User: The target is 50S ribosomal protein L23 from Buchnera aphidicola: MINQDYLFDILLAPKVSEKSSFCLKESNTIIFKVKRDTNKLIIKHAIQNLLKVEVLSINTLLVKGKKKIKNHKVIKKNNWKKAYITLKKGHNLDSISNIDSV
The starting nanobody is: QVQLQESGGGLVQAGGSLRLSCAASGTISILEDIGWYRQAPGKQREWVAGILKSGVARYADFVKGRFTISRDNAKNTVFLQMNSLKPEDTAVYYCNRALLLRREGYGPWGKGTQVTVSS

The predicted pose of the binder on its target:
Amino acid sequence: MINQDYLFDILLAPKVSEKSSFCLKESNTIIFKVKRDTNKLIIKHAIQNLLKVEVLSINTLLVKGKKKIKNHKVIKKNNWKKAYITLKKGHNLDSISNIDSV
Amino acid sequence: QVQLQESGGGLVQAGGSLRLSCAASGTISILEDIGWYRQAPGKQREWVAGILKSGVARYADFVKGRFTISRDNAKNTVFLQMNSLKPEDTAVYYCNRALLLRREGYGPWGKGTQVTVSS
Repeated sequence: MINQDYLFDILLAPKVSEKSSFCLKESNTIIFKVKRDTNKLIIKHAIQNLLKVEVLSINTLLVKGKKKIKNHKVIKKNNWKKAYITLKKGHNLDSISNIDSV
Repeated sequence: QVQLQESGGGLVQAGGSLRLSCAASGTISILEDIGWYRQAPGKQREWVAGILKSGVARYADFVKGRFTISRDNAKNTVFLQMNSLKPEDTAVYYCNRALLLRREGYGPWGKGTQVTVSS
């Protein structure tokens, strides 16, 4: 059995934005920041076991870190992996939505 | 908004047990992931245990096996059953909202509930 603590480490943060709210309402899809070295099968396992929902599909992509200028210095944010996780309809999504949904 | 209130603390001898409660009020149907934290005098607040809305629980290494976290969604309450208590468990215990059980709480902190374990 995969260590449950490991599954918590895969899901770094839910992404909360106008785009993520639209994806949830329109296509039953949640968006997460995940570990860069993970894959779709591990992400699916984590979501199903931790959130107790059924996953229909997962799409991932690498998001390039943005550059910022601060005090005449260029700061590049780290790249991160984004996961689009489509759920079976009928699940209660409050446990994974942003706090404003309450 | 969700407001959380801690209760159930007290004085107990080493080896004893206590059950802490974290009750949510306001919009009662919207319990999120909840974490328990503690702060001993002169120390930083530390994460103890947490439970996802799904019921999946996670524990800090130092309390694993002695504490059990549970939730009753109908009562909008999260419980921390604390067994085999040790004097080093003495602290003020707090509950707070915790995104995916991250160690930082992100709602307002309550007054907490005092747990005192005598030898």
How does it sit?

Model: Numbering is sequential along each chain, and all structures and judgments of binding are computed, not measured. In CDR2, Leu52 and Val56 rest against target Phe8 and Leu50, Ser54 hydrogen-bonds to the Leu50 backbone, and Arg58 pairs with Asp5 and Asp9. In CDR3, Leu100 meets target Leu11, Pro14 and Phe32, while Leu101 lies against Phe8.

User: Would a mutant with Leu100Phe and Leu101Asn bind better or worse?

Model: Worse, by prediction. Both CDR3 leucines made hydrophobic contacts, but the mutant has no reliable pose to show what takes their place, so neither replacement can be singled out.

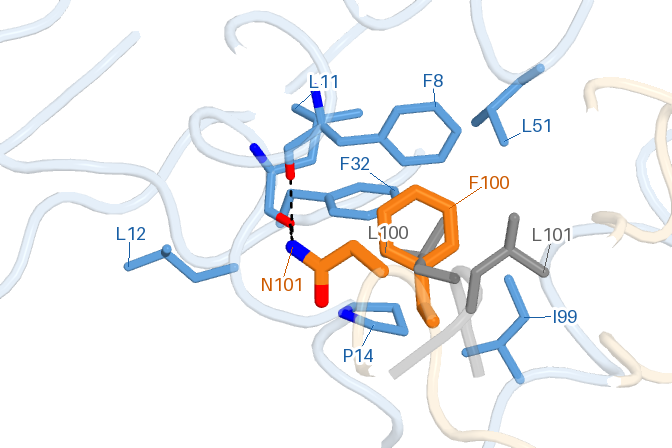
Leu100Phe and Leu101Asn near target Phe8, Leu11, Pro14 and Phe32, with old side chains gray, new ones orange and target residues blue. Dashes in these pictures mark polar contacts in a single prediction; the description keeps to bonds found in a majority of the models.

User: How does Ser29Asp with Asp33Glu and Leu101Asn fare?

Model: It is predicted to fare better, and becomes the parent sequence. In CDR1, previously idle position 29 now hydrogen-bonds to target Ser95, while position 33 still makes no lasting contact. Asn101 trades hydrophobic packing for hydrogen bonds to the backbone of target Phe8 and Leu11, which suits an amide. The pose also shifts, bringing binder Ile30 and Leu31 onto the target and drawing Leu100 off Pro14, so the credit cannot be divided.

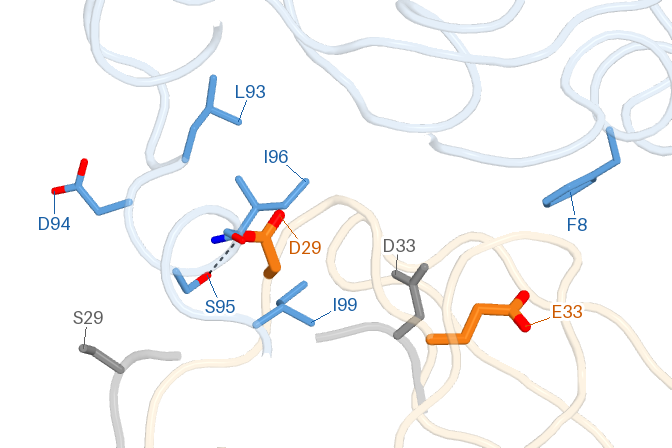
Ser29Asp and Asp33Glu with target Leu93, Asp94, Ser95 and Ile96.

User: How do Asp29Ser, Leu100Pro and Asn101Tyr look together?

Model: Poor; computed binding deteriorates. Pro100 still touches target Phe8, but Ser29 only rests against Ser95, and Tyr101 leans on Leu12 instead of bonding to the backbone. The lost hydrogen bonds are a plausible cause.

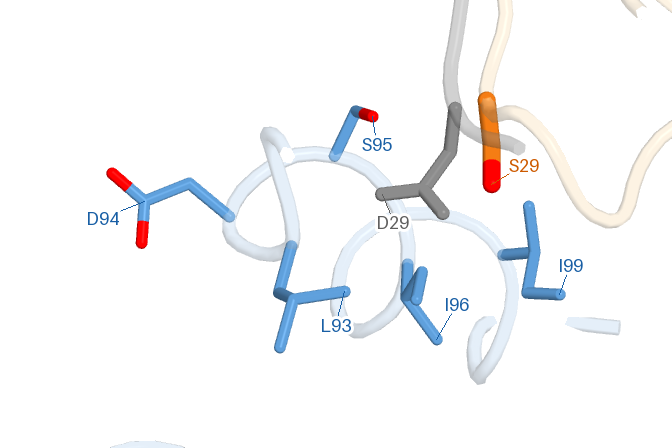
Asp29Ser beside target Asp94, Ser95 and Ile96.

User: Would Leu31Val with Leu100Ile bind better or worse than the parent sequence?

Model: Neither; the prediction is about the same. In a shifted pose, Val31 keeps target Ile30 and Phe32 but exchanges Leu51 and Ile96 for Pro14. Ile100 adds Pro14 and Phe32 to its Phe8 contact, while binder Asp29 loses its bond to Ser95. Gains and losses may cancel, and the parent sequence stays.

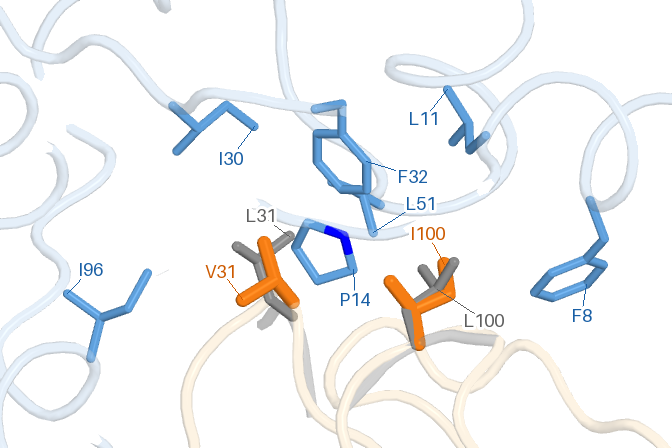
Leu31Val and Leu100Ile among target Phe8, Pro14, Ile30 and Phe32.

User: How does Leu100Phe fare alone?

Model: Better in the predictions, and it is carried forward. Where leucine reached only target Phe8, the ring also meets Leu11, Pro14, Phe32, Leu50 and Leu51. Filling this hydrophobic pocket apparently outweighs some lost CDR1 contacts. Phe100 and Asn101 did poorly together in the starting sequence, so their value seems to depend on the accompanying CDR1 replacements.

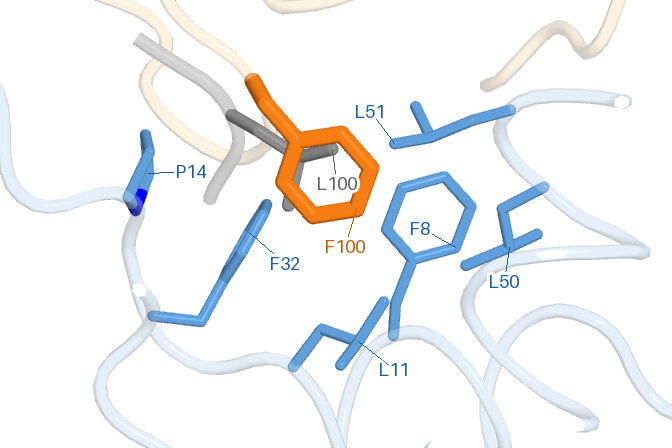
Leu100Phe amid target Phe8, Leu11, Pro14, Phe32, Leu50 and Leu51.

User: How does Leu31Phe with Ser54Phe and Arg97Glu look?

Model: Very poor; predicted binding falls sharply, with no dependable pose. In the parent sequence, Leu31 nestles against target Ile30, Phe32 and Leu93, while Ser54 and Arg97 bond to the backbone of Leu50 and Ser95, respectively. Crowding by the rings or the charge reversal could be responsible.

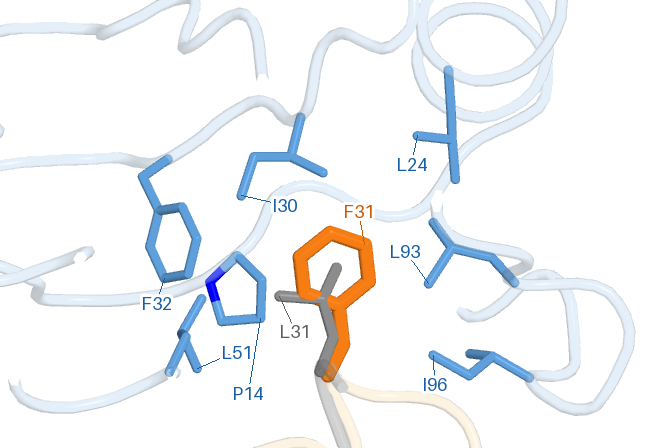
Leu31Phe near target Ile30, Phe32 and Leu93.

User: Would Thr27Val bind better or worse?

Model: About the same, by prediction, so it is not kept. This CDR1 threonine made a backbone hydrogen bond with target Ser95, which valine merely grazes. That bond seems to contribute little.

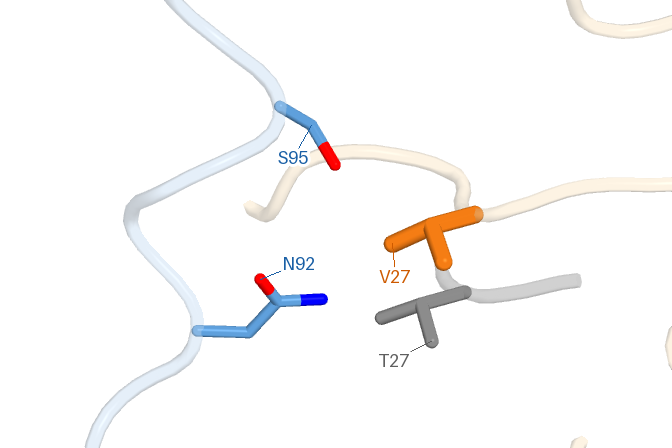
Thr27Val beside target Asn92 and Ser95.

User: How does Ile30Val with Phe100His fare?

Model: Far worse in the model. Binder residue 30 moves from target Val53 and His91 to Leu51 and Ile96. His100 bonds to the backbone of Phe8 and Leu11 but abandons Pro14, Phe32, Leu50 and Leu51, and binder Asn101 loses Phe8. A polar ring probably suits the pocket badly, though Val30 may share the blame.

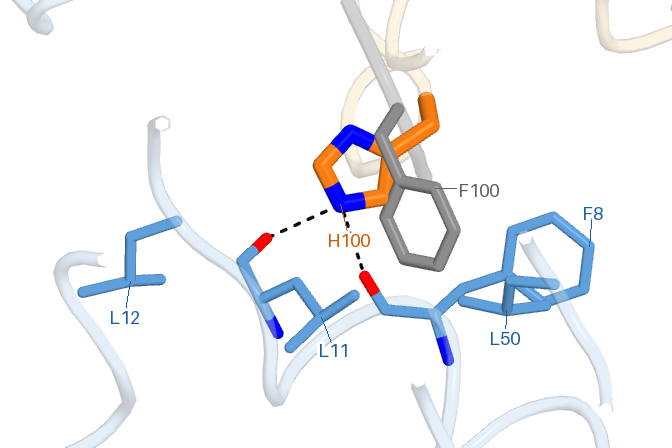
Phe100His with target Phe8, Leu11, Leu12 and Leu50.

User: How does Phe100Pro look?

Model: Very poor; computed binding drops steeply. Proline just brushes target Leu11, leaving the pocket largely empty, and may also constrain the loop. This lone replacement shows how much depends on position 100.

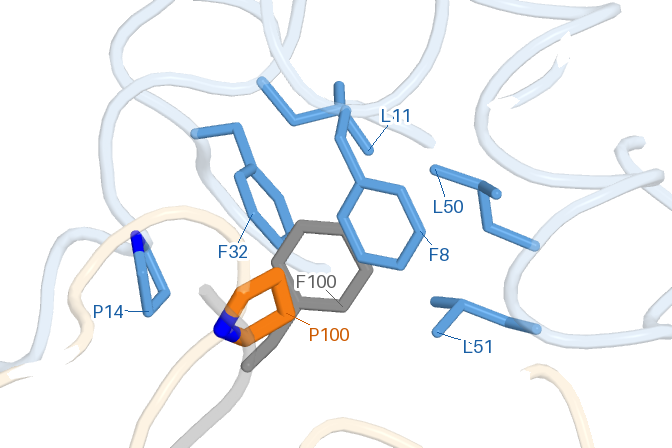
Phe100Pro among target Phe8, Leu11, Pro14 and Phe32.

User: Would Glu32Gln with Leu52Gln and Ala57Thr bind better or worse?

Model: Much worse, the predictions say. Gln32 gives up glutamate's hydrogen bond to target Ser95 and its contact with Ile96. Gln52 only skims Phe8, where leucine covered both Phe8 and Leu50, and position 57 hardly touches Gln4 either way. Putting a polar group on the hydrophobic patch is a likely cost, though not an isolated one.

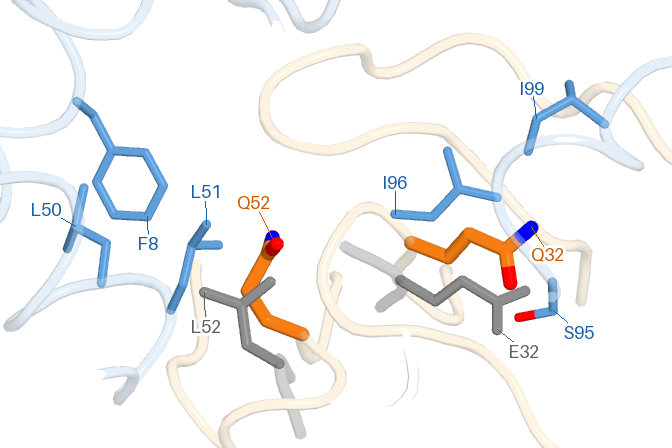
Leu52Gln and Glu32Gln with target Phe8, Leu50, Ser95 and Ile96.

User: How does Arg58Ile with Arg97Ala fare?

Model: It is predicted to fare far worse, and no trustworthy pose emerges. Arg58 formed a salt bridge with target Asp5 and lay against Phe8, while Arg97 bonded to the Ser95 backbone. Neither new side chain can make such polar links, which may explain the loss.

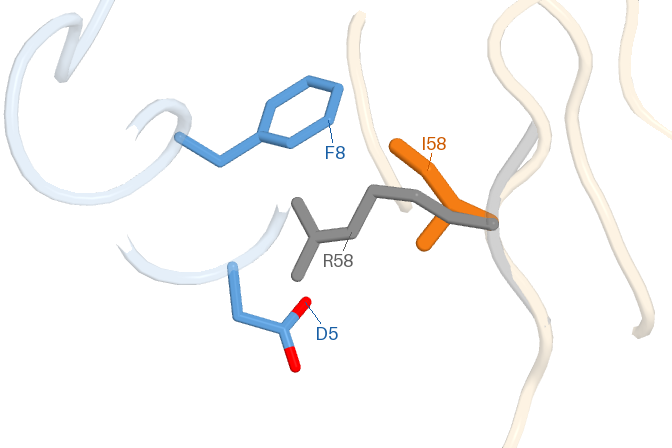
Arg58Ile near target Asp5 and Phe8.

User: How do Leu31Phe, Ser54Asn and Leu99Val look?

Model: Very poor for predicted binding, with the pose unresolved. The mutant enlarges binder Leu31 and Ser54 and shortens Leu99, which touched target Val16 and Ile99. Any of these could spoil the fit.

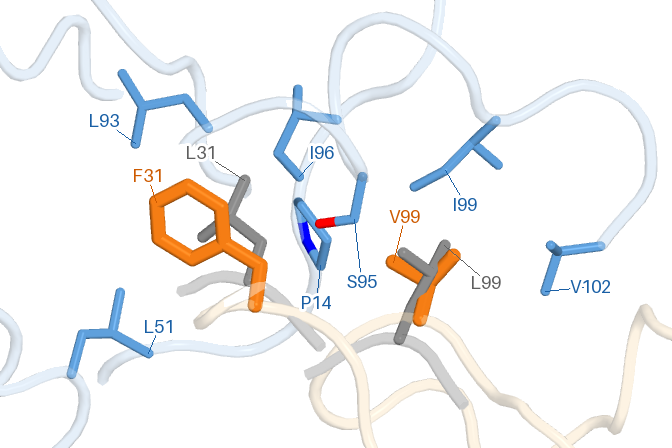
Leu31Phe and Leu99Val near target Pro14, Leu51, Leu93 and Ile99.

User: Would Ser54Ile with Leu99Asp and Asn101Trp bind better or worse?

Model: Far worse, by computation, and again without a credible pose. Binder Ser54 loses its hydroxyl, a charge replaces hydrophobic Leu99, and a bulky ring replaces the amide that bonded to the backbone of target Phe8, Leu11 and Leu12. Their effects cannot be separated.

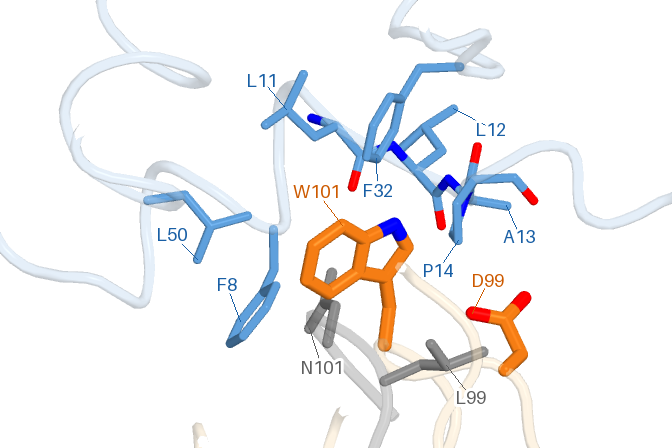
Asn101Trp and Leu99Asp near target Phe8, Leu11, Leu12 and Pro14.

User: How does Ser54Leu with Arg58Trp fare?

Model: Much worse in the predictions, with no convincing placement. Tryptophan cannot form the salt bridge with target Asp5, and leucine cannot offer serine's hydroxyl to the Leu50 backbone. Every larger residue at binder position 54 has accompanied a steep fall, suggesting a tight site, although always alongside other replacements.

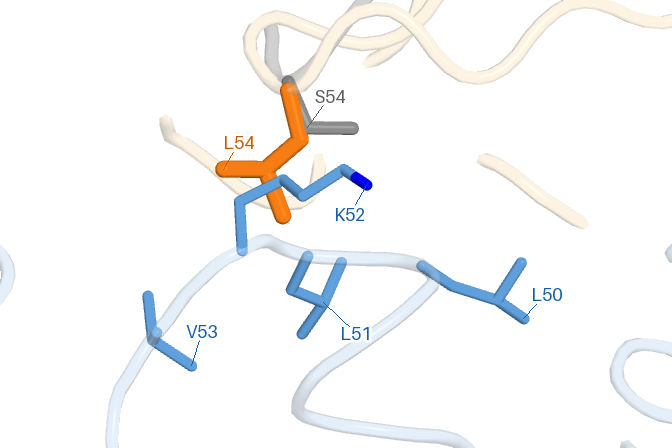
Ser54Leu beside target Leu50, Leu51, Lys52 and Val53.

User: How does Glu32Asn with Gly105Pro look?

Model: Promising: predicted binding improves, and both replacements join the parent sequence. Asn32 gives up the bond to target Ser95 and only grazes Asp94 and Ser95. Binder Asp29, however, gains bonds to their backbone, despite approaching the like charge of Asp94. Removing a neighbouring negative charge may let it settle there. Position 105 makes no steady contact before or after, though proline might stiffen CDR3.

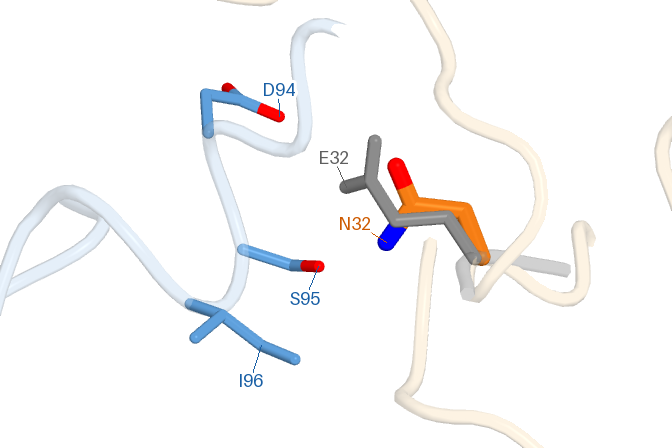
Glu32Asn beside target Asp94, Ser95 and Ile96.

User: Would Thr27Ile with Asn32Ser and Phe100Tyr bind better or worse?

Model: Worse, as modelled. Binder positions 27 and 32 lose their faint contacts around target Asp94. Tyr100 keeps most of the pocket and bonds to the Leu11 backbone, but drops Leu51. Binder Arg97 also loses its salt bridge with Asp94, and Asn101 its bond to Phe8, so the new hydrogen bond apparently does not compensate.

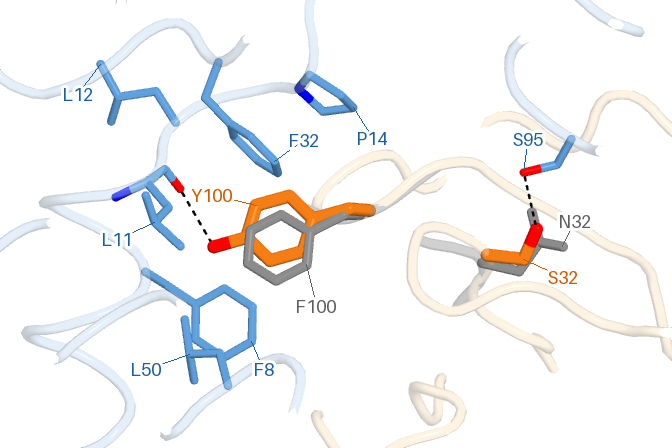
Phe100Tyr and Asn32Ser with target Phe8, Leu11, Phe32 and Ser95.

User: Which design is best overall?

Model: The one carrying Ser29Asp, Glu32Asn, Asp33Glu, Leu100Phe, Leu101Asn and Gly105Pro. It is predicted to bind far better than the start, with a confidently modelled interface. Its sequence is: QVQLQESGGGLVQAGGSLRLSCAASGTIDILNEIGWYRQAPGKQREWVAGILKSGVARYADFVKGRFTISRDNAKNTVFLQMNSLKPEDTAVYYCNRALFNRREPYGPWGKGTQVTVSS

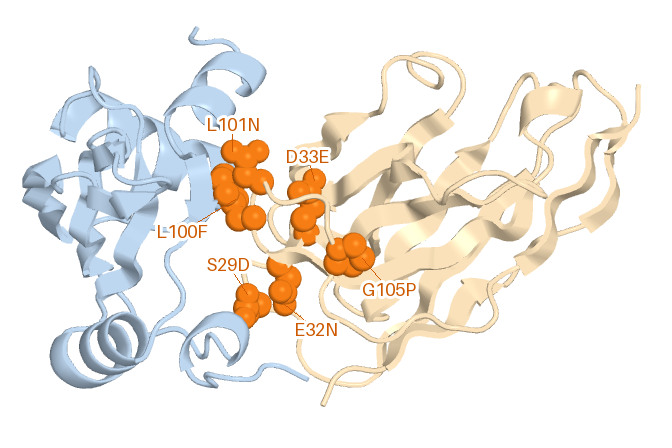
The whole final complex, with the target pale blue, the binder pale orange and side chains that differ from the start as orange spheres.

User: What does this target want from a binder?

Model: Most clearly, the predictions favor phenylalanine at binder position 100, filling the pocket lined by target Phe8, Leu11, Pro14, Phe32, Leu50 and Leu51. Beside it, they favor Asn101 bonding to the target backbone.

Evidence from combined replacements also favors hydrophobic Ile30, Leu31, Leu52 and Leu99, a small hydrogen-bonding Ser54, and Arg58 against target Phe8. Around target Asp94 and Ser95, the preferred arrangement has Asp29 accepting hydrogen bonds, Arg97 supplying a positive charge, and a neutral Asn32 nearby.

They argue against proline at 100 and, less directly, against polar rings there, a polar residue at 52, extra bulk at 31, 54 or 101, and removing the arginines at 58 and 97.